# Self-test: fitting a three-helix face to a Knr4/Smi1-like domain

The surface in question is a broad, mixed one: greasy patches, tyrosines and charged residues side by side on a Knr4/Smi1-like domain-containing protein from Eubacteriales. A 75-residue minibinder covers it. Nobody has measured binding here; every structure and every effect described below is computed by a structure prediction model.

Target sequence: MFEFLKMKGFSVKDSDVEQAQNELKVVFPEQLKLFWKEIGFGNLSIEPGDVASNWDKFFSPEEVLQLHRREGEFAQYARYLSEGGIEEREAEGDLVFFQINHATYLTISPKENGRIYYYDLPIAESLEEFFRKDLKKYHYFYDLYAEEKKDILNQIKRLKGMDLG

Starting design: SKRGKYMRILIQLAAGGMSAEDALLLYAIIVDRYRREFGPDPDVEERLEDVIRDVLRDRFGFSEEEIDRLFARVR

In silico complex, binder last:
């Protein structure tokens, strides 16, 4: 299913998937389990031309569990996970599965057949669709708030221009 | 949703390869816009600051003392 990504991750044991499902009281979406089986987890860096850069990370089953429980190394990032709709999606049964950049997380919905969310915004109907879109345009869902982002960038330029001149 | 907008914008713009100075101006602008729209919120403002502190530390290698001095200049 995911051979088009040409990615290589760390291996995932079937027992780790089963343990995380038991602890979370959830059945993972099919494509999430397939991704762990075919690709694995970790920083999704491959040969030249990969679209993943910086700190983009696909979480292991244990990390999904730790993020859901705000445990281990993720305890100190609990405030980022309680912002902007992630808690609302978790209340619907979503699981944090992917980190983008330094402090941004995506969720996947077991109830909605593996629909992918960026906070409260649905961005793909499946994990396969998400990766096909992201390969065409890296972080394609960042177009949300484009007008306000432009205004803020212009304000930065104005403030620097006033200081310079 | 509505209250999370500014955190999302901050993270997206900071991740886009800003200079350290631009990241600090971004922080100041975002906090001001948040306050105007929702009123002061020390917990949210601390979270916004923490993101920029992490960027300054992890991307630019600043010490905590250097980061404190940089924030003092924008306050």

Three regions of the target matter. One is a helix with R79, Y80, S82 and E83, running into G84. The second is a central strip of loops and strands: N101, H102, A103, T104, Y118, Y119, D120 and Y145. The third is a long helix offering E148, K149, I152, L153, Q155, I156, L159 and K160.

The binder's helix 1 crosses the central strip, helix 2 lies along the long target helix, and helix 3 faces R79 and Y80. Each problem below changes the parent sequence, meaning the best design so far. At the outset, that is the starting design.

## Q12->E with A15->F

Problem: Both positions are in the binder's helix 1. Q12 hydrogen-bonds to the target's Y118 and K149 and rests against Y142, while the small A15 touches N101. What happens when Q12 becomes acidic and A15 aromatic?

Solution: The pair is computed to be favorable, by a plain margin, and becomes the parent sequence. E12 keeps Y118 and Y142 and forms a salt bridge with K149; F15 reaches Y80 and A103. A likely reason is the added charge pairing and aromatic surface, though the two changes are not separated.

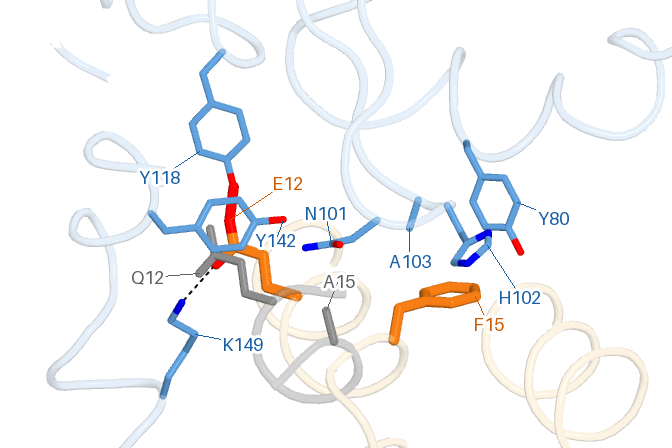
Close-up of Q12->E and A15->F near target residues Y80, A103, Y118 and K149, with old side chains gray, new ones orange and the target's residues blue. Here and below, any dashes link polar atoms that lie close in one sampled model; the description keeps to bonds found in a majority of the models.

## R47->A with D54->Q

Problem: On helix 3, R47 only grazes the target's S82 and E83. D54 does more, with a salt bridge to R79 and a hydrogen bond to Y80. Does the interface need these two charges?

Solution: The design is computed to be neither favorable nor unfavorable, so the parent sequence stands. A47 lies against R79 and E83, and Q54 hydrogen-bonds to the backbone of H102. The binder's E46 now forms a salt bridge with R79, which may make up for the one D54 gave away.

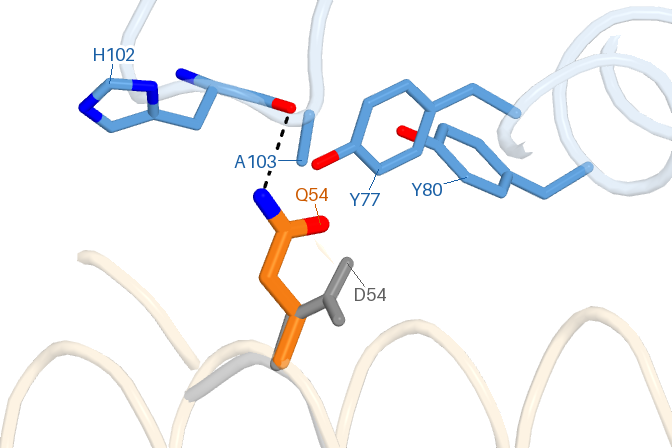
Close-up of D54->Q near target residues Y80, H102 and A103, with the old binder laid onto the new pose.

## M7->H with R33->Y

Problem: M7, on helix 1, sits against the target's E83. R33, on helix 2, forms salt bridges with E148 and D151, touches I152 and hydrogen-bonds to Q155. Can a histidine and a tyrosine take over?

Solution: This design is computed to be neutral, and the parent sequence is kept. H7 hydrogen-bonds to E83 and also meets Y119; Y33 hydrogen-bonds to D151 and still covers I152. The binder's K5 loses E148. Perhaps the new polar contacts roughly balance the lost charge pairs.

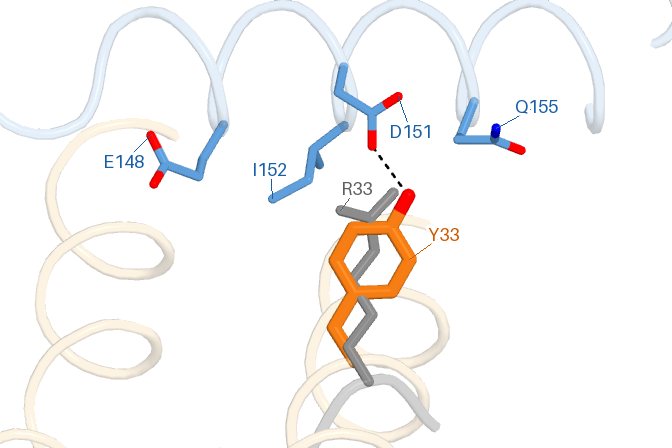
Close-up of R33->Y near target residues E148, D151, I152 and Q155.

## L13->E with I30->Y

Problem: L13, on helix 1, nestles against the target's K149 and L153. I30, on helix 2, has only a marginal contact with I152. How does the interface respond to an acid at 13 and a tyrosine at 30?

Solution: The pair is computed to be strongly unfavorable, and the parent sequence is unchanged. The model no longer places the binder with confidence, so there are no new contacts to read. Putting a charge where leucine met L153 is a plausible cost, but the bulkier residue at 30 could also contribute.

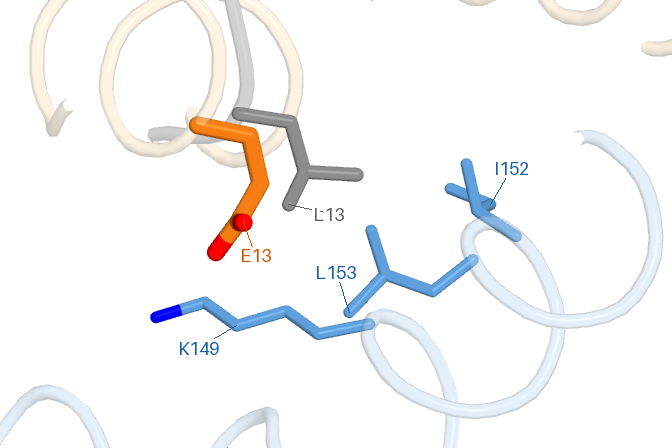
Close-up of L13->E near target residues K149, I152 and L153.

## F15->W with E21->V

Problem: F15 lies against the target's Y80 and A103. E21, on helix 2, rests along K160. What if the phenylalanine becomes a larger aromatic and the glutamate a greasy valine?

Solution: Computed to be neutral, this design does not replace the parent sequence. W15 shifts to H102 and A103, V21 has no lasting contact, and the binder's D50 gains a salt bridge with R79. One aromatic probably substitutes for another here because both offer a broad, greasy ring to A103.

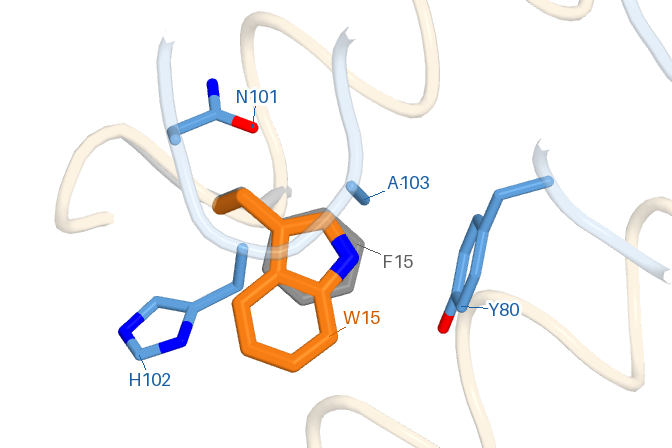
Close-up of F15->W near target residues Y80, N101, H102 and A103.

## E12->R with F15->A

Problem: In the parent sequence, E12 hydrogen-bonds to the target's Y118, touches Y142 and forms a salt bridge with K149. F15 covers Y80 and A103. What follows if the charge at 12 is reversed and the ring at 15 removed?

Solution: The design is computed to be strongly unfavorable, and the parent sequence remains. Again the model settles on no reliable placement. R12 would bring a positive charge towards the positive K149, a likely penalty, but the loss of the ring comes with it and the shares cannot be told apart.

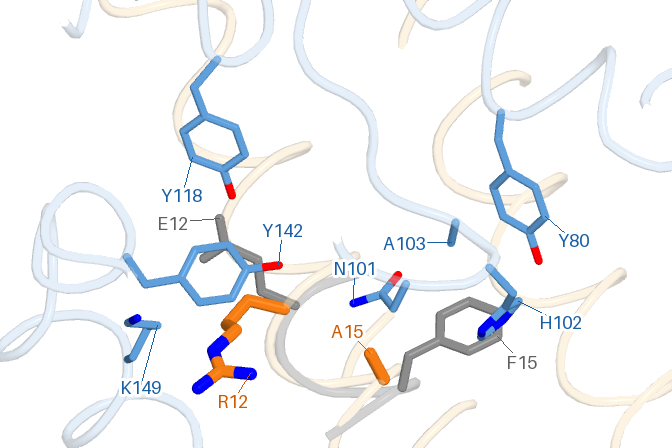
Close-up of E12->R and F15->A near target residues Y80, A103, Y118, Y142 and K149.

## V51->Y

Problem: V51, on helix 3, is a compact greasy residue set against the target's Y80. Would a tyrosine use this spot better, worse or equally well?

Solution: Equally well: the change is computed to be neutral, and the parent sequence stays. Y51 moves its contacts to H102 and A103. Meanwhile K5 loses E148, F15 loses A103 and D54 loses Y80. The larger ring's gains are probably offset by these losses among its neighbors.

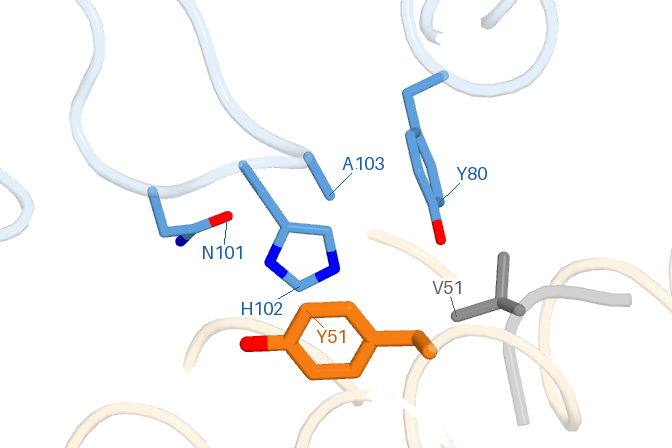
Close-up of V51->Y near target residues Y80, N101, H102 and A103.

## I11->R with E65->A

Problem: I11, on helix 1, rests against the target's A103. E65, on helix 4, has no steady contact with the target. Does a long, charged side chain at 11 disturb the center of the interface?

Solution: Apparently not; the design is computed to be neutral, and the parent sequence is retained. R11 hydrogen-bonds to the backbone of A103 and to Y119, while A65 remains out of contact. These hydrogen bonds may compensate for the greasy contact that isoleucine supplied.

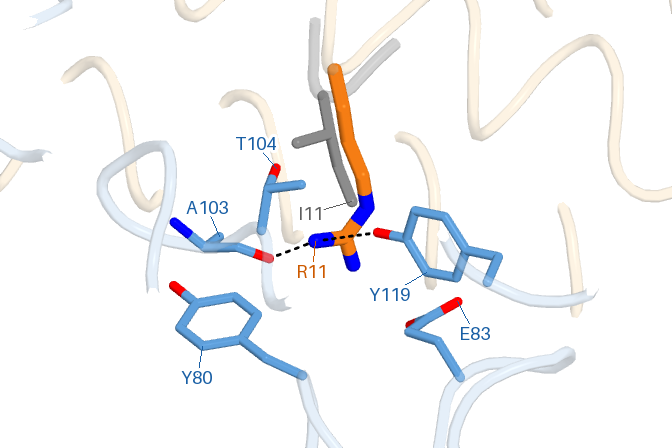
Close-up of I11->R near target residues Y80, E83, A103 and Y119.

## G4->K

Problem: G4, near the start of helix 1, makes no steady contact with the target. Nearby lie the target's E83, G84 and G85, with E87 and E88 just beyond. What does a lysine do here?

Solution: The change is computed to be favorable, by a plain margin, and K4 joins the parent sequence. It rests against G85, while the binder's R8 gives up Y118. Being a lone change, it can be credited with the effect. A long, positive side chain plausibly suits this acidic stretch.

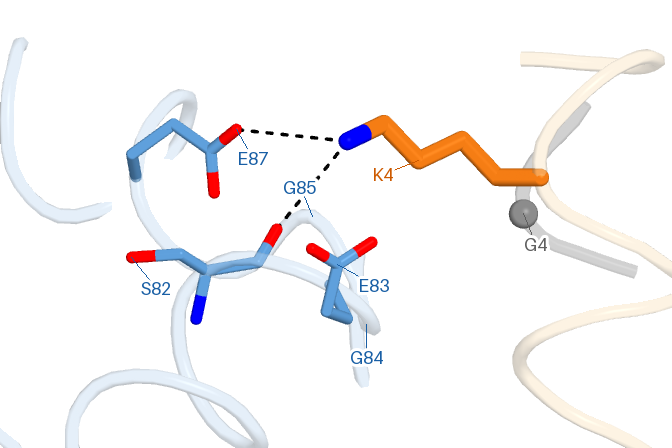
Close-up of G4->K near target residues E83, G84, G85 and E87.

## S1->V with R8->Q

Problem: S1, in the leading loop, hardly meets the target's D120. R8, on helix 1, is busy: a salt bridge with D120, hydrogen bonds to Y145 and the backbone of G84, and contact with Y119. Can an uncharged glutamine stand in for it?

Solution: The design is computed to be neutral, leaving the parent sequence in place. Q8 loses the salt bridge but lies against Y118, Y119 and Y145; V1 stays marginal. Glutamine may be long enough to hold the tyrosines, although the contacts alone do not fully explain such an even result.

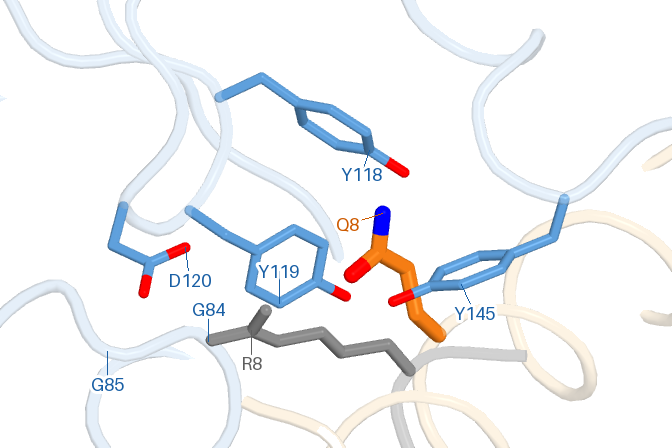
Close-up of R8->Q near target residues G84, Y118, Y119, D120 and Y145.

## I29->W with R47->K

Problem: I29, on helix 2, fits among the target's I152, Q155, I156 and L159. On helix 3, R47 forms a salt bridge with E83. What do a much larger ring at 29 and a lysine at 47 bring?

Solution: Together they are computed to be strongly unfavorable, and the parent sequence holds. W29 keeps I152 and Q155 but loses I156 and L159, whereas K47 preserves its salt bridge. Tryptophan is probably too bulky for the site that isoleucine fills, though the lysine has not been tested by itself.

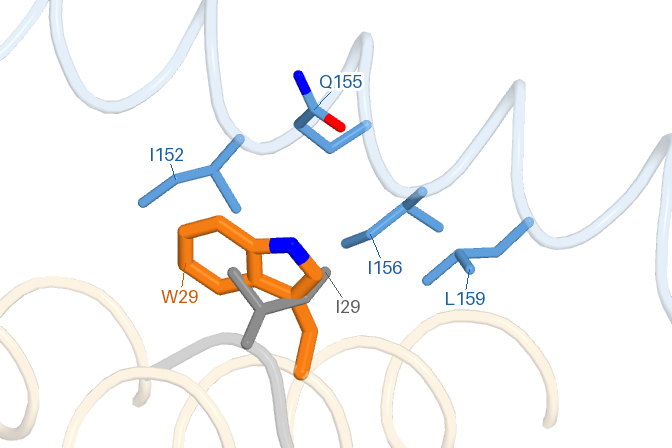
Close-up of I29->W near target residues I152, Q155, I156 and L159.

## F15->D with I29->V

Problem: F15 now touches the target's A103, and I29 still spans I152, Q155, I156 and L159. What if the ring becomes a small acid and the isoleucine loses one carbon?

Solution: This design is computed to be unfavorable, to a plain degree, so the parent sequence is not replaced. D15 hydrogen-bonds to N101 and Y142 but no longer covers A103; V29 keeps only I152 and Q155. Lost greasy contact at both places is a reasonable explanation, with no way to divide it.

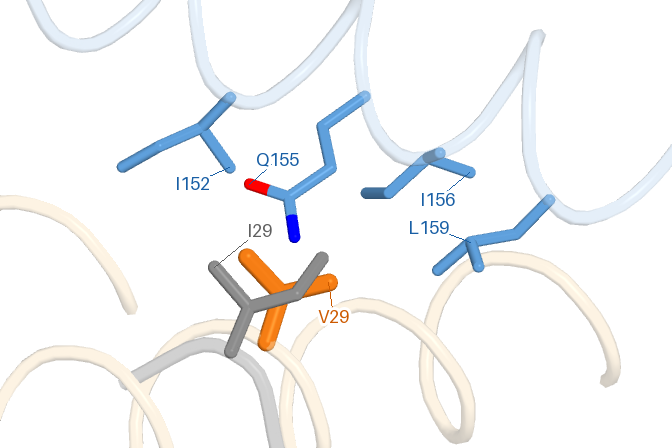
Close-up of I29->V near target residues I152, Q155, I156 and L159.

## R8->S with L25->I

Problem: R8 has the same contacts with the target's G84, Y119, D120 and Y145 as before. L25, on helix 2, lies against I156 and K160. How do a short serine and a reshaped greasy residue fare?

Solution: The pair is computed to be strongly unfavorable, and the parent sequence survives. S8 hydrogen-bonds to Y118 and touches Y119, but loses Y145, G84 and D120. I25 keeps both of its partners. Serine is probably too short for this site, though L25->I cannot be cleared of blame.

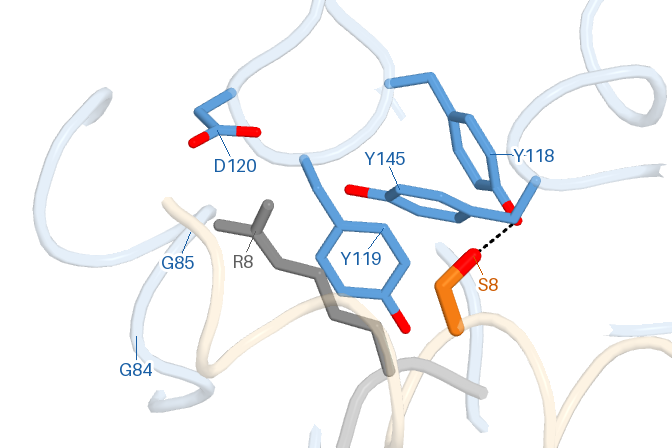
Close-up of R8->S near target residues G84, Y118, Y119, D120 and Y145.

## E12->Q with I29->D

Problem: E12 holds the target's K149 by a salt bridge and Y118 by a hydrogen bond. I29 sits in its greasy site on the long helix. What happens when 12 turns neutral and 29 turns acidic?

Solution: The design is computed to be strongly unfavorable, and the parent sequence stays as it is. Q12 still hydrogen-bonds to Y118 and K149, but D29 has only slight contact with I152 and Q155. A charge is likely a poor match for I152, I156 and L159, even if the change at 12 may add to the cost.

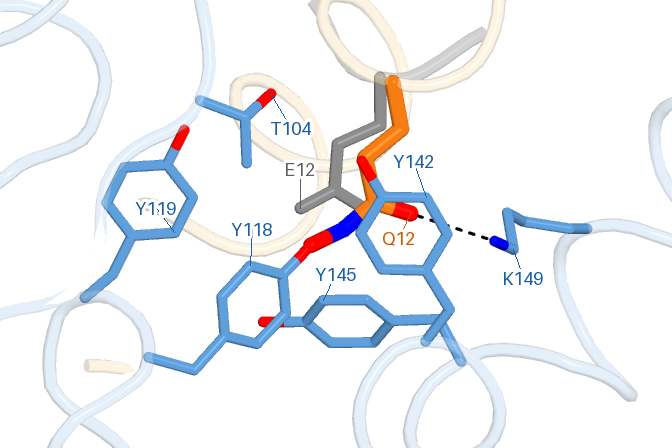
Close-up of E12->Q near target residues Y118, Y142 and K149.

## I30->V with R59->D

Problem: I30, on helix 2, has a marginal contact with the target's I152. R59, on helix 3, has no steady contact at all. Can changes at such quiet positions matter?

Solution: The pair is computed to be strongly favorable, and both changes enter the parent sequence. Yet V30 is as marginal as I30 was, and D59 touches nothing. Elsewhere, K4 gains a hydrogen bond to the backbone of E83, and I11 trades A103 for Y80. The contacts do not account for so large an effect, nor show which change matters.

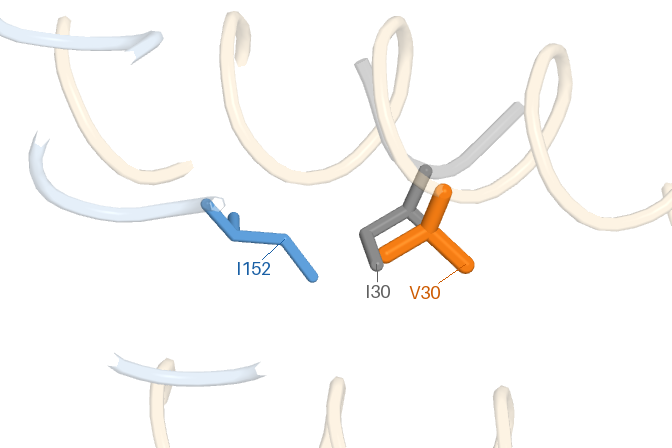
Close-up of I30->V near target residue I152.

## L26->M with V51->L

Problem: L26, on helix 2, only brushes the target's I152 and I156. V51 sits against Y80. Both replacements are greasy and similar in size. Is that enough?

Solution: It is not: the design is computed to be strongly unfavorable, and the parent sequence stands. M26 and L51 keep the very partners their predecessors had. K4 and R8 lose hydrogen bonding or contact near G84, and I11 leaves Y80, but nothing in these contacts clearly explains the size of the drop.

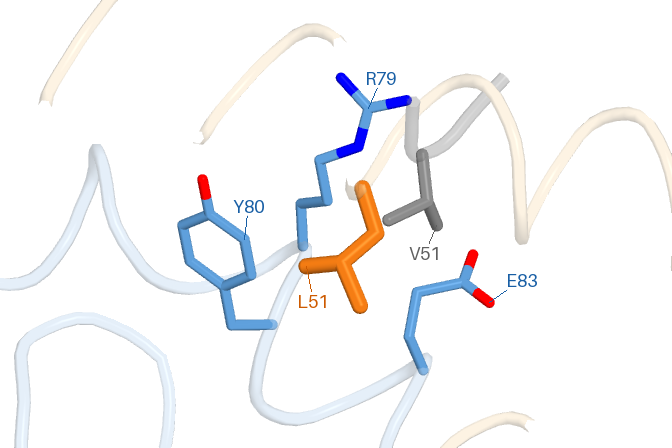
Close-up of V51->L near target residues R79, Y80 and E83.

## Y6->T

Problem: Y6, on helix 1, both touches the target's E148 and hydrogen-bonds to it. Threonine keeps a hydroxyl but has no ring. Does the hydroxyl suffice?

Solution: The change is computed to be unfavorable, to a plain degree, and the parent sequence is kept. T6 has no steady contact with the target. It is probably too short to reach E148, and since nothing else changes, the effect belongs to this substitution.

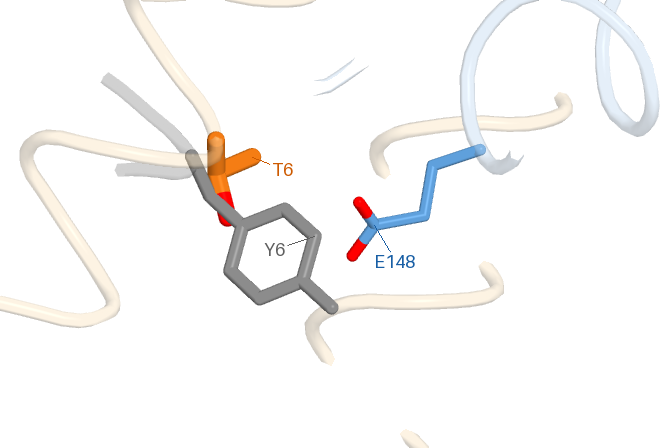
Close-up of Y6->T near target residue E148.

## D50->E

Problem: D50, on helix 3, lies against the target's R79. Glutamate has the same charge on a longer side chain. What does the extra length do?

Solution: It is computed to be unfavorable, to a plain degree, so the parent sequence remains. This happens even though E50 forms a salt bridge with R79. K4 and R8 lose their hydrogen bonds to the backbones of E83 and G84, which may outweigh the gain, but the contacts leave the matter open.

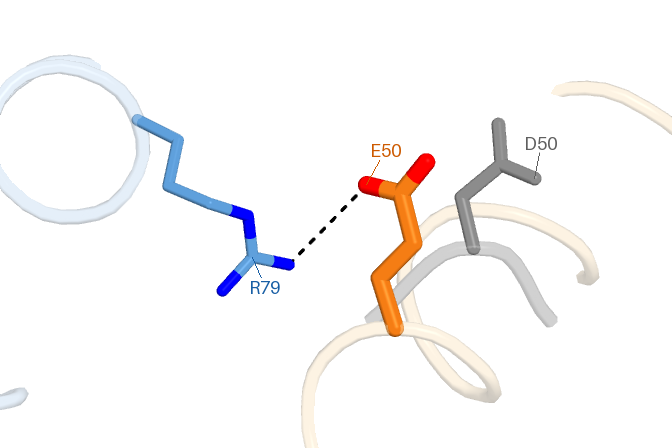
Close-up of D50->E near target residue R79.

## The best design

The best design overall is the parent sequence that carries G4->K, Q12->E, A15->F, I30->V and R59->D. It is computed to be strongly favorable relative to the starting design.

Final design: SKRKKYMRILIELAFGGMSAEDALLLYAIVVDRYRREFGPDPDVEERLEDVIRDVLRDDFGFSEEEIDRLFARVR

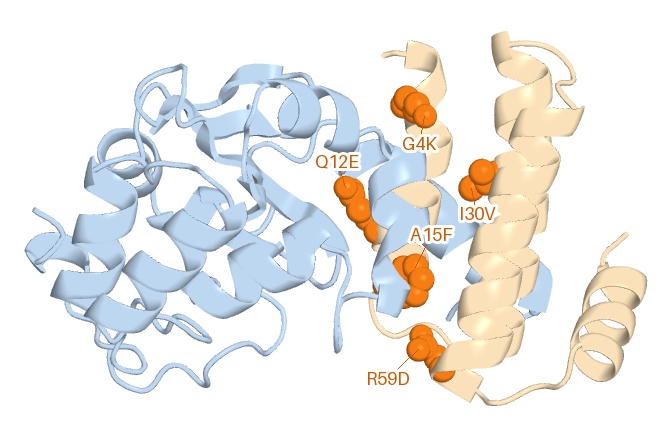
The whole final complex, with the target pale blue, the binder pale orange, and the side chains that differ from the start shown as orange spheres.

## What this target wants from a binder

The predictions favor a greasy residue of isoleucine's size at 29, facing the target's I152, I156 and L159. Tryptophan, valine and aspartate all fare worse there, though always alongside a second change. Leucine at 13 appears to serve the same helix, and an acid there is best avoided, with similar doubt.

At 12, the predictions favor an acid facing K149, and a positive charge looks risky. At 15, they favor an aromatic: phenylalanine and tryptophan appear interchangeable, while alanine and aspartate appear only in poorer designs. Partner changes cloud both lessons.

Single changes give firmer guidance. Lysine at 4 suits the acidic stretch around E83, tyrosine at 6 is worth keeping for E148, and aspartate at 50 is preferred to glutamate near R79. At 8, a side chain long enough to reach Y119 and Y145 seems to matter more than its charge.

Other positions look more forgiving. Position 11 accepts isoleucine or arginine, and 51 accepts valine or tyrosine, although leucine at 51 appears in a poor pair. Finally, I30->V with R59->D is a reminder that residues with little or no target contact can matter to the prediction for reasons the interface does not reveal.